User: The target is 60S ribosomal protein L30 from Microsporidia, a component of the large ribosomal subunit, and the binder is a nanobody.

Target sequence: MRGKSNKGDNVTSSLLLAMRTGKYIVGFKRAIKSVIMKKAKCLVISSNFPSTKRKLLEYYSVLAGGLPIIFHSANNEELGSITERGHRLGCISIIDQGEAELIPAKGE

Starting nanobody: EVQLLESGGGEVQPGGSLRLSCAASGFTISDVSMSWYRQAPGKQREWVSTIWTDGSTPYAESVKGRFTISRDNAKNTLYLQMSSLRAEDTAVYYCATIEVRDDEGDDDPHQYWGQGTLVTVKP

Modelled complex:
């Protein structure tokens, strides 16, 4: 599909900057472990992330005190391409956003 | 039983071209998505290009405009046409499948890898 153009999508730009300048983990199981170990600062999931797995992430987010979950407009194939991972990528855990302003924070 | 066999690597001068092949057996390549990756000595494996089942072919920024992924369904073979080669393209190149799963979840790493073929671009 032609859905590669996300130039107006600040989430995409912020995600890429976080991945270049910070630290992250990919994959659902590894993301869950990162939340349990209190390393995750934010989760990013693809638009087609399975609902049962999403509900589990939301559950662990609540247990962690309300960990932000960002729902990306890209599907898992598109997300894999724009992040240069090359495979389907449904879930990313951001450990350190580096120079990015990805984590929803402040209009202040 | 899935098997992937890469070939076509070798030594080439800067600016030169090579075509890599990945012969697949145990599955039909048109039914799955396939990728090329490369690993230079001392570096992490990096993505080069993917051909998705819908035919779209994204590329890593470092190879856009120079490399072309394709497949020949009759020969059950994946290709990587490399041109304008540079010293930084020196690496072992691997083909890999992206396995289709029933749930199509985020745990979709490559399940099968070839043994790799070495490309050396002389300095």
């Amino acid at each position: 599909m032609r859905g590669k153009s996300n130039k107006g999508d600040n989430v995409t730009s912020s995600l890429l900057l976080a991945m270049r300048t910070g630290k992250y983990i990919v994959g659902f199981k590894r993301a869950i472990k990162s939340v349990i170990m209190k390393k995750a600062k934010c989760l990013v999931i693809s638009s087609n992330f399975p609902s049962t797995k999403r509900k589990l992430l939301e559950y662990y987010s609540v247990l962690a005190g309300g960990l932000p979950i960002i729902f990306h407009s890209a599907n898992n194939e598109e997300l894999g391409s724009i992040t240069e991972r090359g495979h389907r990528l449904g879930c990313i855990s951001i450990i350190d956003q580096g120079e990015a302003e990805l984590i929803p924070a402040k209009g202040e | 039983e899935v098997q992937l066999l890469e070939s076509g690597g070798g030594e080439v001068q800067p600016g030169g071209s090579l075509r890599l092949s990945c012969a697949a057996s145990g599955f039909t390549i048109s039914d799955v998505s396939m990728s090329w990756y490369r690993q230079a000595p001392g570096k992490q494996r990096e993505w080069v290009s993917t051909i998705w089942t819908d035919g779209s072919t994204p590329y890593a920024e470092s190879v856009k405009g120079r490399f072309t992924i394709s497949r020949d369904n009759a020969k059950n073979t994946l290709y990587l046409q490399m041109s304008s080669l540079r010293a930084e393209d020196t690496a072992v190149y691997y083909c890999a499948t992206i396995e289709v799963r029933d749930d199509e979840g985020d745990d979709d790493p490559h399940q099968y890898w070839g043994q790799g073929t070495l490309v050396t671009v002389k300095p």

Where do the two meet?

Expert: All structures and binding changes here are computed, not measured in a lab. The site centers on a target loop that includes E84, R85, G86, H87 and R88, with helical residues F28, K53, E77 and S81 nearby. Numbering runs sequentially along each chain, without an antibody scheme.

At the start, the nanobody's S35, Y37 and T50 hydrogen-bond to that loop's backbone, while its W47 and W52 lie against the loop and the adjoining helix. Each variant is compared with the working design, meaning the best one so far.

User: True or false: the nanobody's D106V variant is predicted to outperform the starting design.

Expert: False, the two are predicted to roughly tie. D106 in CDR3 only grazes target R88, and valine only grazes target F28. Neither side chain appears to contribute much, and the working design stays unchanged.

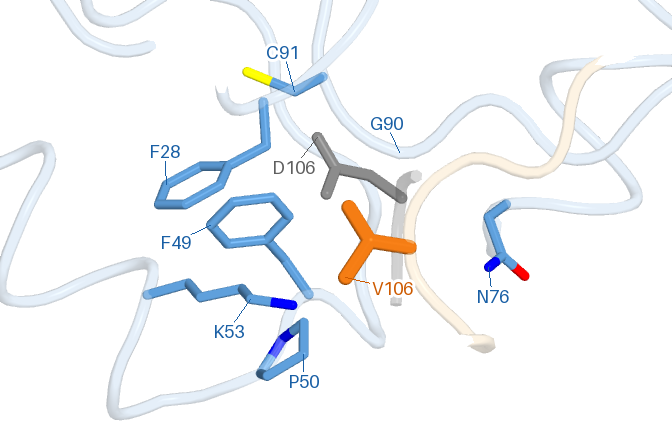
D106V is shown near target F28, P50 and K53, with the old side chain gray, the new one orange and target residues blue. In every panel, a dashed line is a polar contact in that particular model; the text goes by what most predictions agree on, which may be fewer bonds.

User: Does S33Y make the modelled binder stickier?

Expert: Yes, it is predicted to be stickier. The small CDR1 serine scarcely reaches target R88, whereas tyrosine rests against both H87 and R88. Its broad ring probably suits the flat faces of histidine and arginine. Binder W52 also gains a hydrogen bond to target S81, although binder I98 loses its packing against target H87. S33Y joins the working design.

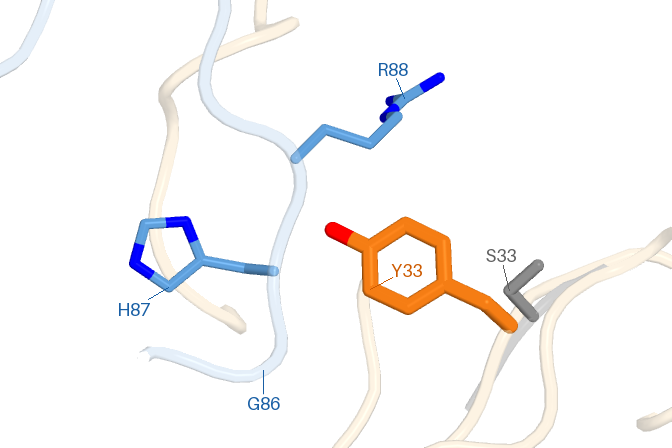
S33Y is shown beside target G86, H87 and R88.

User: Is binding expected to be worse after W52Y?

Expert: Yes, it is predicted to be far worse. This CDR2 tryptophan spans target E77, H87 and R88 and hydrogen-bonds to S81. With tyrosine, the nanobody cannot be placed reliably on the target. A single ring may be too small to cover the same patch, so W52 stays.

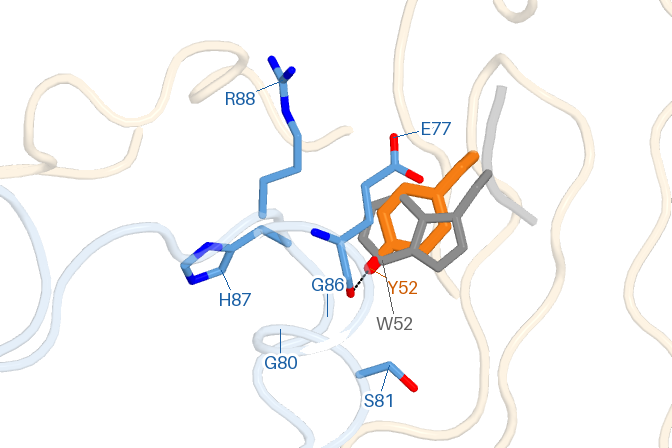
W52Y is shown among target E77, S81, H87 and R88.

User: True or false: G105S would beat the working design in predicted binding.

Expert: False, it is predicted to fall far behind, and glycine is kept. G105 in CDR3 only brushes target R88, yet the variant has no dependable binding pose. That contact doesn't explain the loss. Glycine may permit a loop shape that serine disfavors.

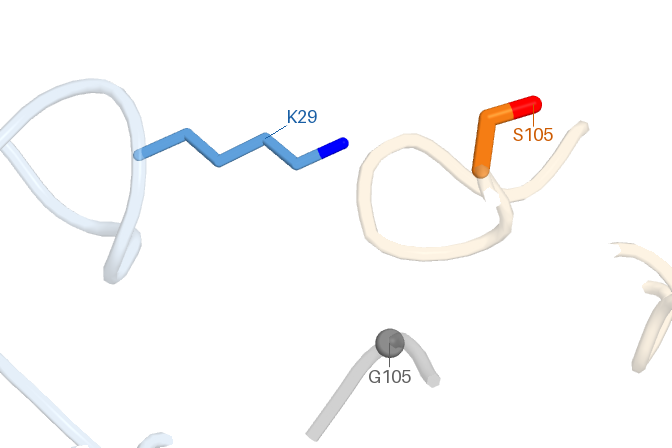
G105S is overlaid on the earlier design's pose, near target K29.

User: Does E104R/D106S/D107S make it stickier in the predictions?

Expert: No, it is predicted to be much less sticky and is set aside. In the working design's CDR3, E104 skims target K53, and D106 now makes backbone hydrogen bonds with target L89 and G90. Binder D107 hydrogen-bonds to the backbone of target G27 and F28 and sits against G27 and L89. The variant's placement is uncertain. Removing so much negative charge near a basic surface could hurt, but no single mutation can be blamed.

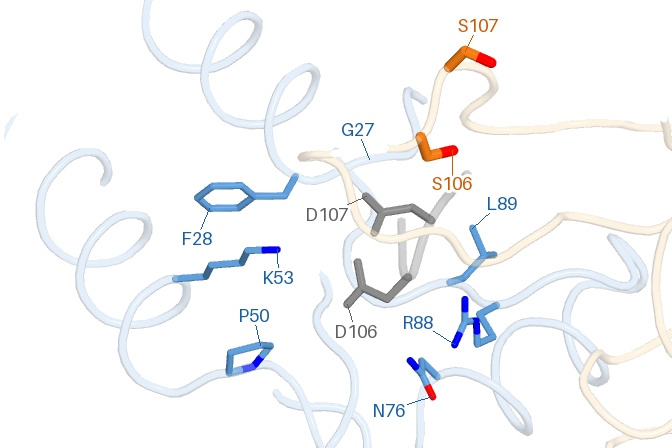
D106S and D107S are overlaid on the earlier pose, near target G27, F28, K53 and L89.

User: Is the nanobody a worse predicted binder after P109Y?

Expert: Yes, its computed binding is far worse, so proline remains. P109 in CDR3 makes only glancing contact with target H87, and no trustworthy complex emerges with tyrosine. Proline restricts the backbone, so its value may lie in shaping the loop.

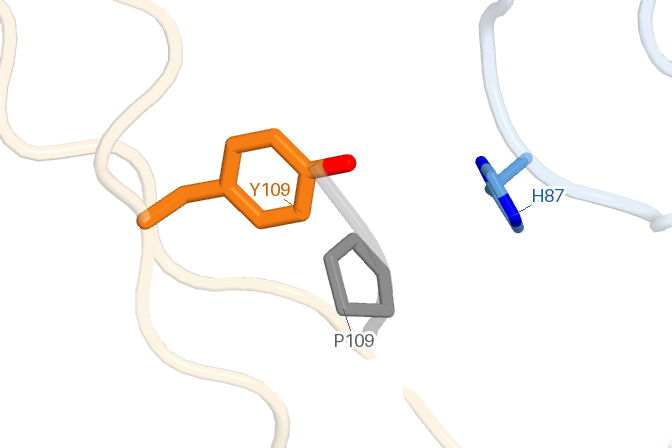
P109Y is overlaid on the earlier pose, beside target H87.

User: True or false: D108S is expected to outperform the working design.

Expert: False, it is expected to underperform badly and is dropped. D108 in CDR3 lightly touches target H87 and R88, while the serine variant has no clear docking position. The aspartate may supply favorable charge near that arginine or help organize CDR3, but such faint contacts can't settle it.

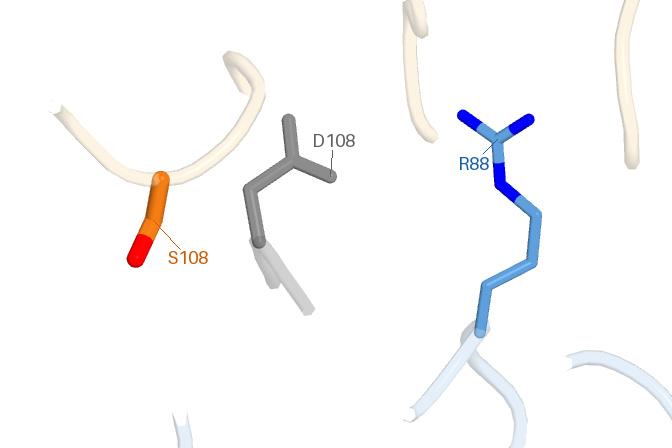
D108S is overlaid on the earlier pose, beside target R88.

User: Does P58A/D106S/D108S give a stickier modelled binder?

Expert: No, it is predicted to be far less sticky, and none of it is kept. P58 in CDR2 rests on target S81, binder D106 bonds through its backbone to target L89 and G90, and binder D108 borders target H87 and R88. The new contacts are too uncertain to describe. D108S alone already causes a large loss, so this says little about the other two mutations.

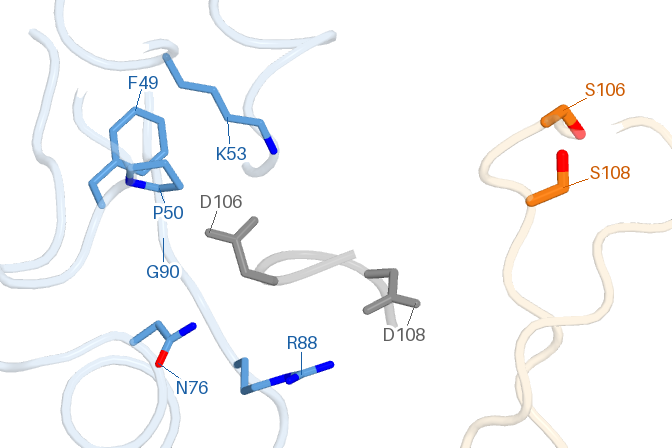
D106S and D108S are overlaid on the earlier pose, near target K53, R88 and G90.

User: Is predicted binding worse after Y33E?

Expert: Yes, the prediction is far worse, and Y33 stays. Glutamate removes the ring lying against target H87 and R88, and the complex is no longer well defined. An acid beside arginine sounds attractive, but this position seems to need a flat packing surface more than an opposite charge.

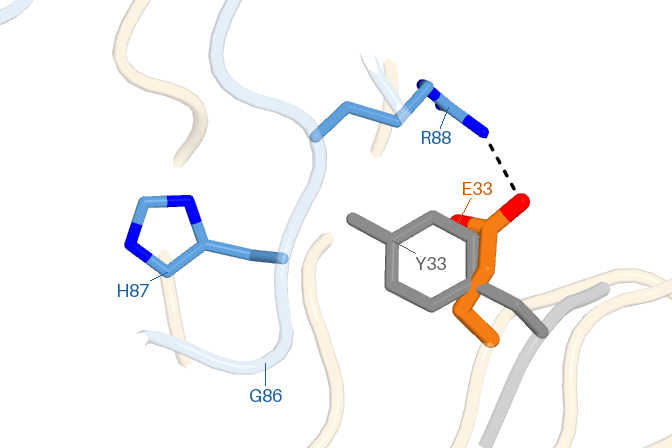
Y33E is shown beside target G86, H87 and R88.

User: True or false: W52K would come out ahead in computed binding.

Expert: False, it is predicted to trail by a wide margin, so tryptophan is retained. Lysine could in principle pair with target E77, but no reliable pose supports that. A thin, flexible chain probably cannot replace the ring's coverage of target E77, H87 and R88.

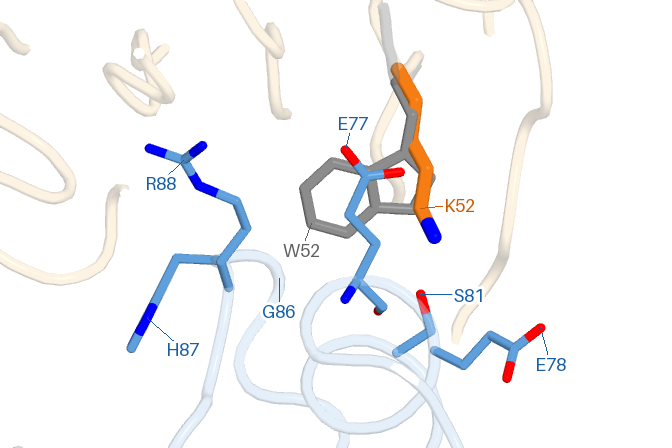
W52K is overlaid on the earlier pose, among target E77, S81, H87 and R88.

User: Is D107P expected to make the nanobody stickier?

Expert: No, it is predicted to be about equally sticky, and D107 stays. Proline gives up the aspartate's hydrogen bonds to the backbone of target G27 and F28 and makes no lasting contact. The nanobody shifts, and its Y33 gains a hydrogen bond to the backbone of target R88, which may offset the loss.

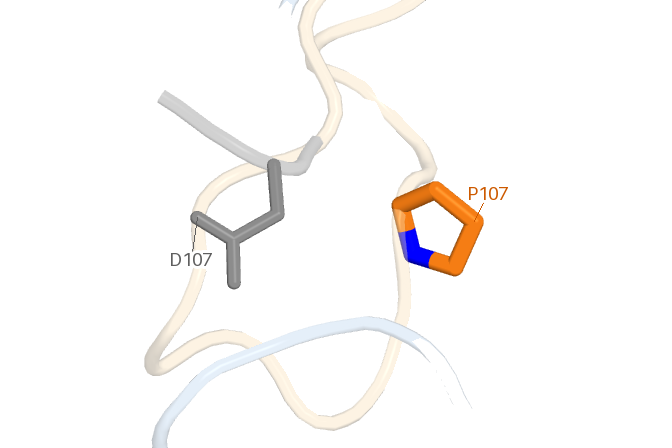
D107P is shown with the old binder overlaid on the new pose and no target residue close enough to draw.

User: Is modelled binding worse after Y33F/D54Y/D102N?

Expert: Yes, it is predicted to be worse, so the working design stands. F33 keeps the ring contact with target H87 and R88. Y54 in CDR2 removes a negative charge near target E77 but hardly touches it, and N102 in CDR3 grazes target R88 as the aspartate does. In the shifted pose, binder E99 gains a salt bridge to target R88, while binder D107 loses its packing against target G27 and its hydrogen bond to F28. The three mutations' effects can't be separated.

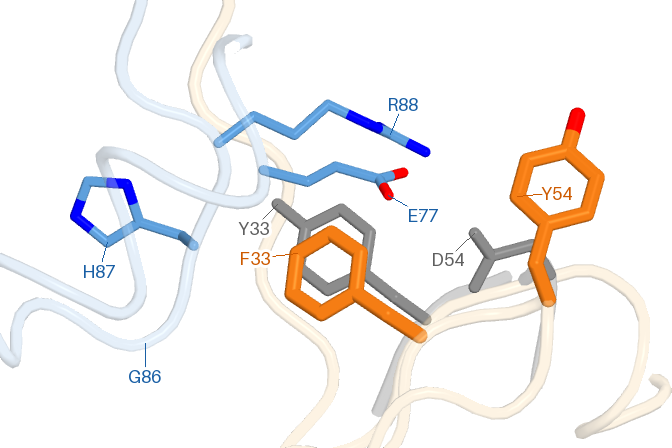
Y33F and D54Y are shown with target E77, G86, H87 and R88.

User: True or false: D54S is predicted to outperform the working design.

Expert: True, it is predicted to bind better. D54 sits close to target E77, where like charges repel. Serine makes no persistent target contact, so the gain probably comes from relieving that repulsion. Binder Y33 also gains a hydrogen bond to the backbone of target R88, while binder W52 loses its bond to target S81. The working design now carries S33Y/D54S.

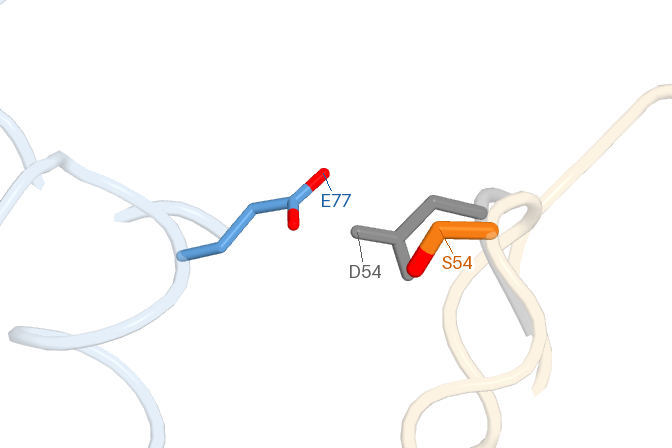
D54S is shown near target E77.

User: Does P58S make the computed binder stickier?

Expert: No, its predicted grip is about the same, and it isn't adopted here. Proline sits against target S81, whereas serine only brushes it. The pose moves and binder W52 loses its packing against target R88, apparently at little cost.

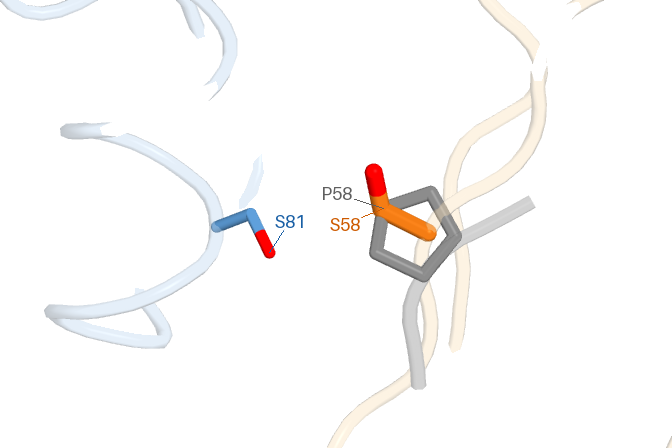
P58S is shown beside target S81.

User: Is the nanobody expected to bind worse after H110F?

Expert: No, it is predicted to bind about the same. H110 in CDR3 lightly touches target G86 and H87 in this design, and phenylalanine lies more fully against them. The closer contact brings no clear benefit, so the working design is unchanged.

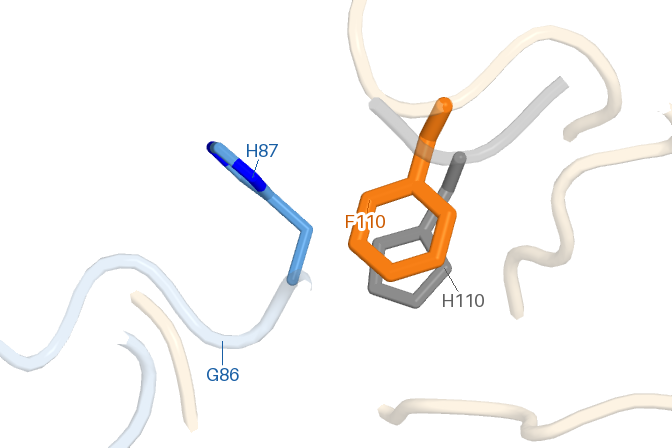
H110F is shown beside target G86 and H87.

User: True or false: W52R would outdo the working design in the predictions.

Expert: False, its predicted binding is far weaker, and W52 stays. Arginine lies against target E77 and hydrogen-bonds to its backbone and to S81, but lacks tryptophan's contact with H87 and R88. As the pose shifts, binder Y33 bonds to target E77 and binder V100 meets target R88. However, Y33 loses its packing against target H87 and its bond to the R88 backbone, and binder S35 loses its bond to target G86. The new contacts seem a poor trade for that hold on the loop.

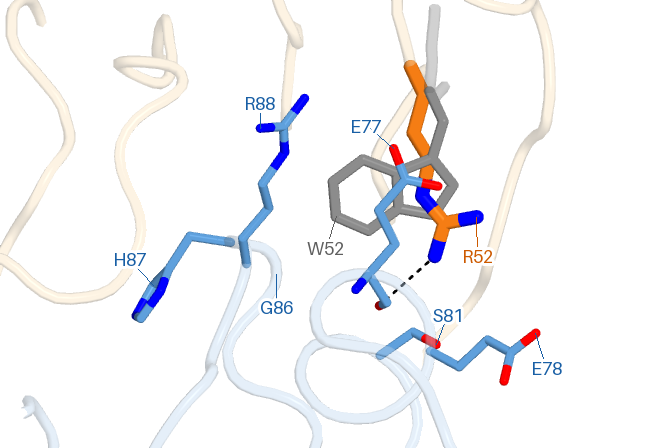
W52R is shown among target E77, S81, H87 and R88.

User: Does Y33A/S35R/D108I raise the predicted stickiness?

Expert: No, predicted stickiness drops sharply, and the variant is discarded. In the working design, Y33 covers target H87 and R88, and S35 in CDR1 hydrogen-bonds to the backbone of target G86. Binder D108 now holds target R88 through packing, hydrogen bonds and a salt bridge. The variant has no credible docked arrangement. Losing the ring, crowding the serine's space or removing the acid could each contribute.

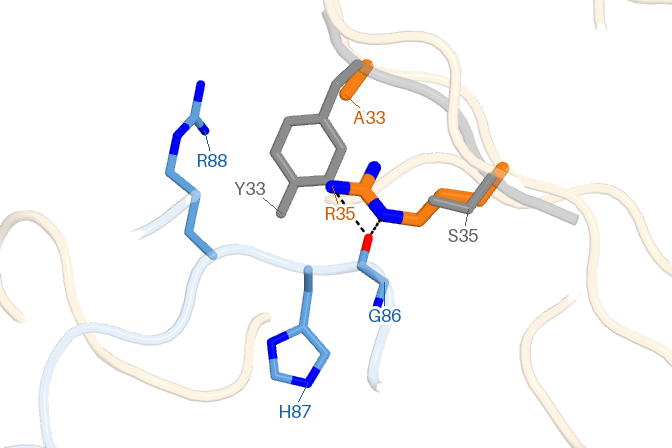
Y33A and S35R are shown with target G86, H87 and R88.

User: Is computed binding worse after P58S/R101D/H110Y?

Expert: No, it is predicted to be better, and all three mutations enter the working design. S58 touches target S81 more lightly than proline does. R101 in CDR3 has no stable target contact, while D101 skims target G27, F28, G90 and C91. Y110 loses histidine's faint contact with target G86 and H87.

The clearer gains lie elsewhere in a shifted pose. Binder E99 forms a salt bridge with target R88, binder V100 settles against target H87, and binder D102 makes a backbone hydrogen bond to target K53. A more acidic CDR3 may suit this basic surface, but R101D isn't isolated, and P58S alone gives a tie, so the credit belongs to the combination.

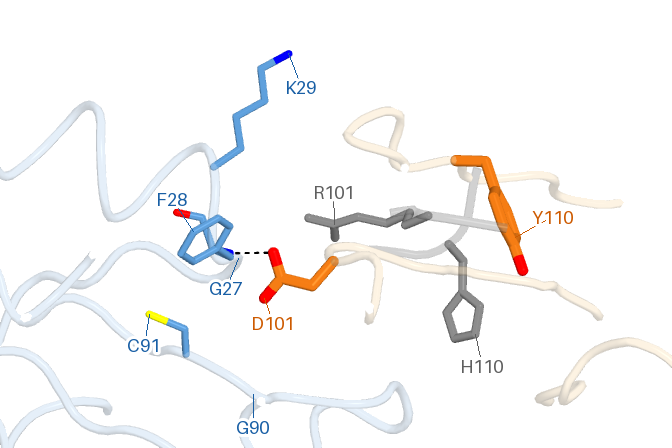
R101D and H110Y are shown with the old binder overlaid on the new pose, along with target G27, F28, K29, G90 and C91.

User: True or false: S58L is predicted to outperform this working design.

Expert: False, it is predicted to do far worse, so serine stays. Leucine presses more closely against target S81, but the nanobody shifts. Its framework W47 loses contact with target S81, its E99 loses the salt bridge to target R88, and its D102 loses the bond to target K53. The bulkier side chain probably displaces neighbors that proline and serine leave room for.

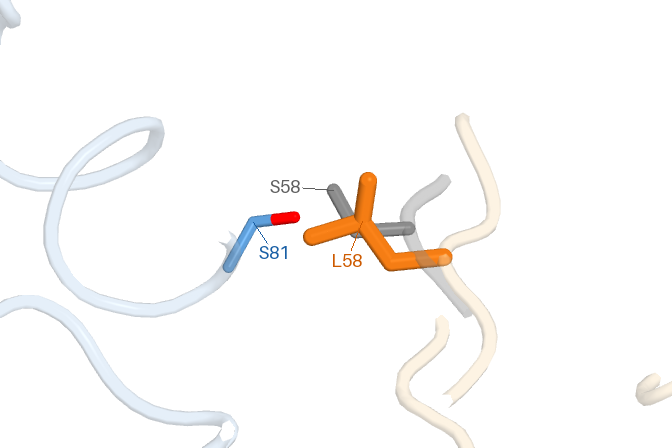
S58L is shown beside target S81.

User: Which design ranks best overall?

Expert: The S33Y/D54S/P58S/R101D/H110Y variant does. It is predicted to bind far better than the start, with a confidently modelled interface.

Its sequence: EVQLLESGGGEVQPGGSLRLSCAASGFTISDVYMSWYRQAPGKQREWVSTIWTSGSTSYAESVKGRFTISRDNAKNTLYLQMSSLRAEDTAVYYCATIEVDDDEGDDDPYQYWGQGTLVTVKP

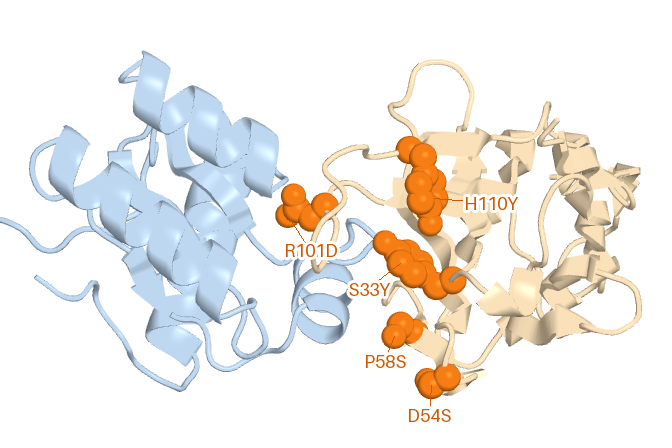
The whole final complex is shown with the target pale blue, the binder pale orange and side chains that differ from the start as orange spheres.

User: What does this target want from a binder?

Expert: The predictions favor a firm hold on the target loop from E84 to R88. The binder's Y33 and W52 lay aromatic rings against target H87 and R88, and its W47 covers target S81 and E84 through G86. The hydroxyl-bearing binder residues S35, Y37 and T50 hydrogen-bond to the loop's backbone, and binder E61 adds a backbone bond to target E84.

They also favor an acidic CDR3 with some hydrophobic support: binder E99 and D103 pair with target R88, while binder I98 and V100 rest against target H87. Near target E77, neutral serine suits binder position 54 better than aspartate, and position 58 does best with compact proline or serine.

The predictions argue against tyrosine, lysine or arginine at binder position 52, glutamate at 33 and leucine at 58. They also favor keeping the binder's G105, D108 and P109, where mutations can be costly even when the original contacts look slight. A closer contact at one position seems worthwhile only if the rest of the interface keeps its grip.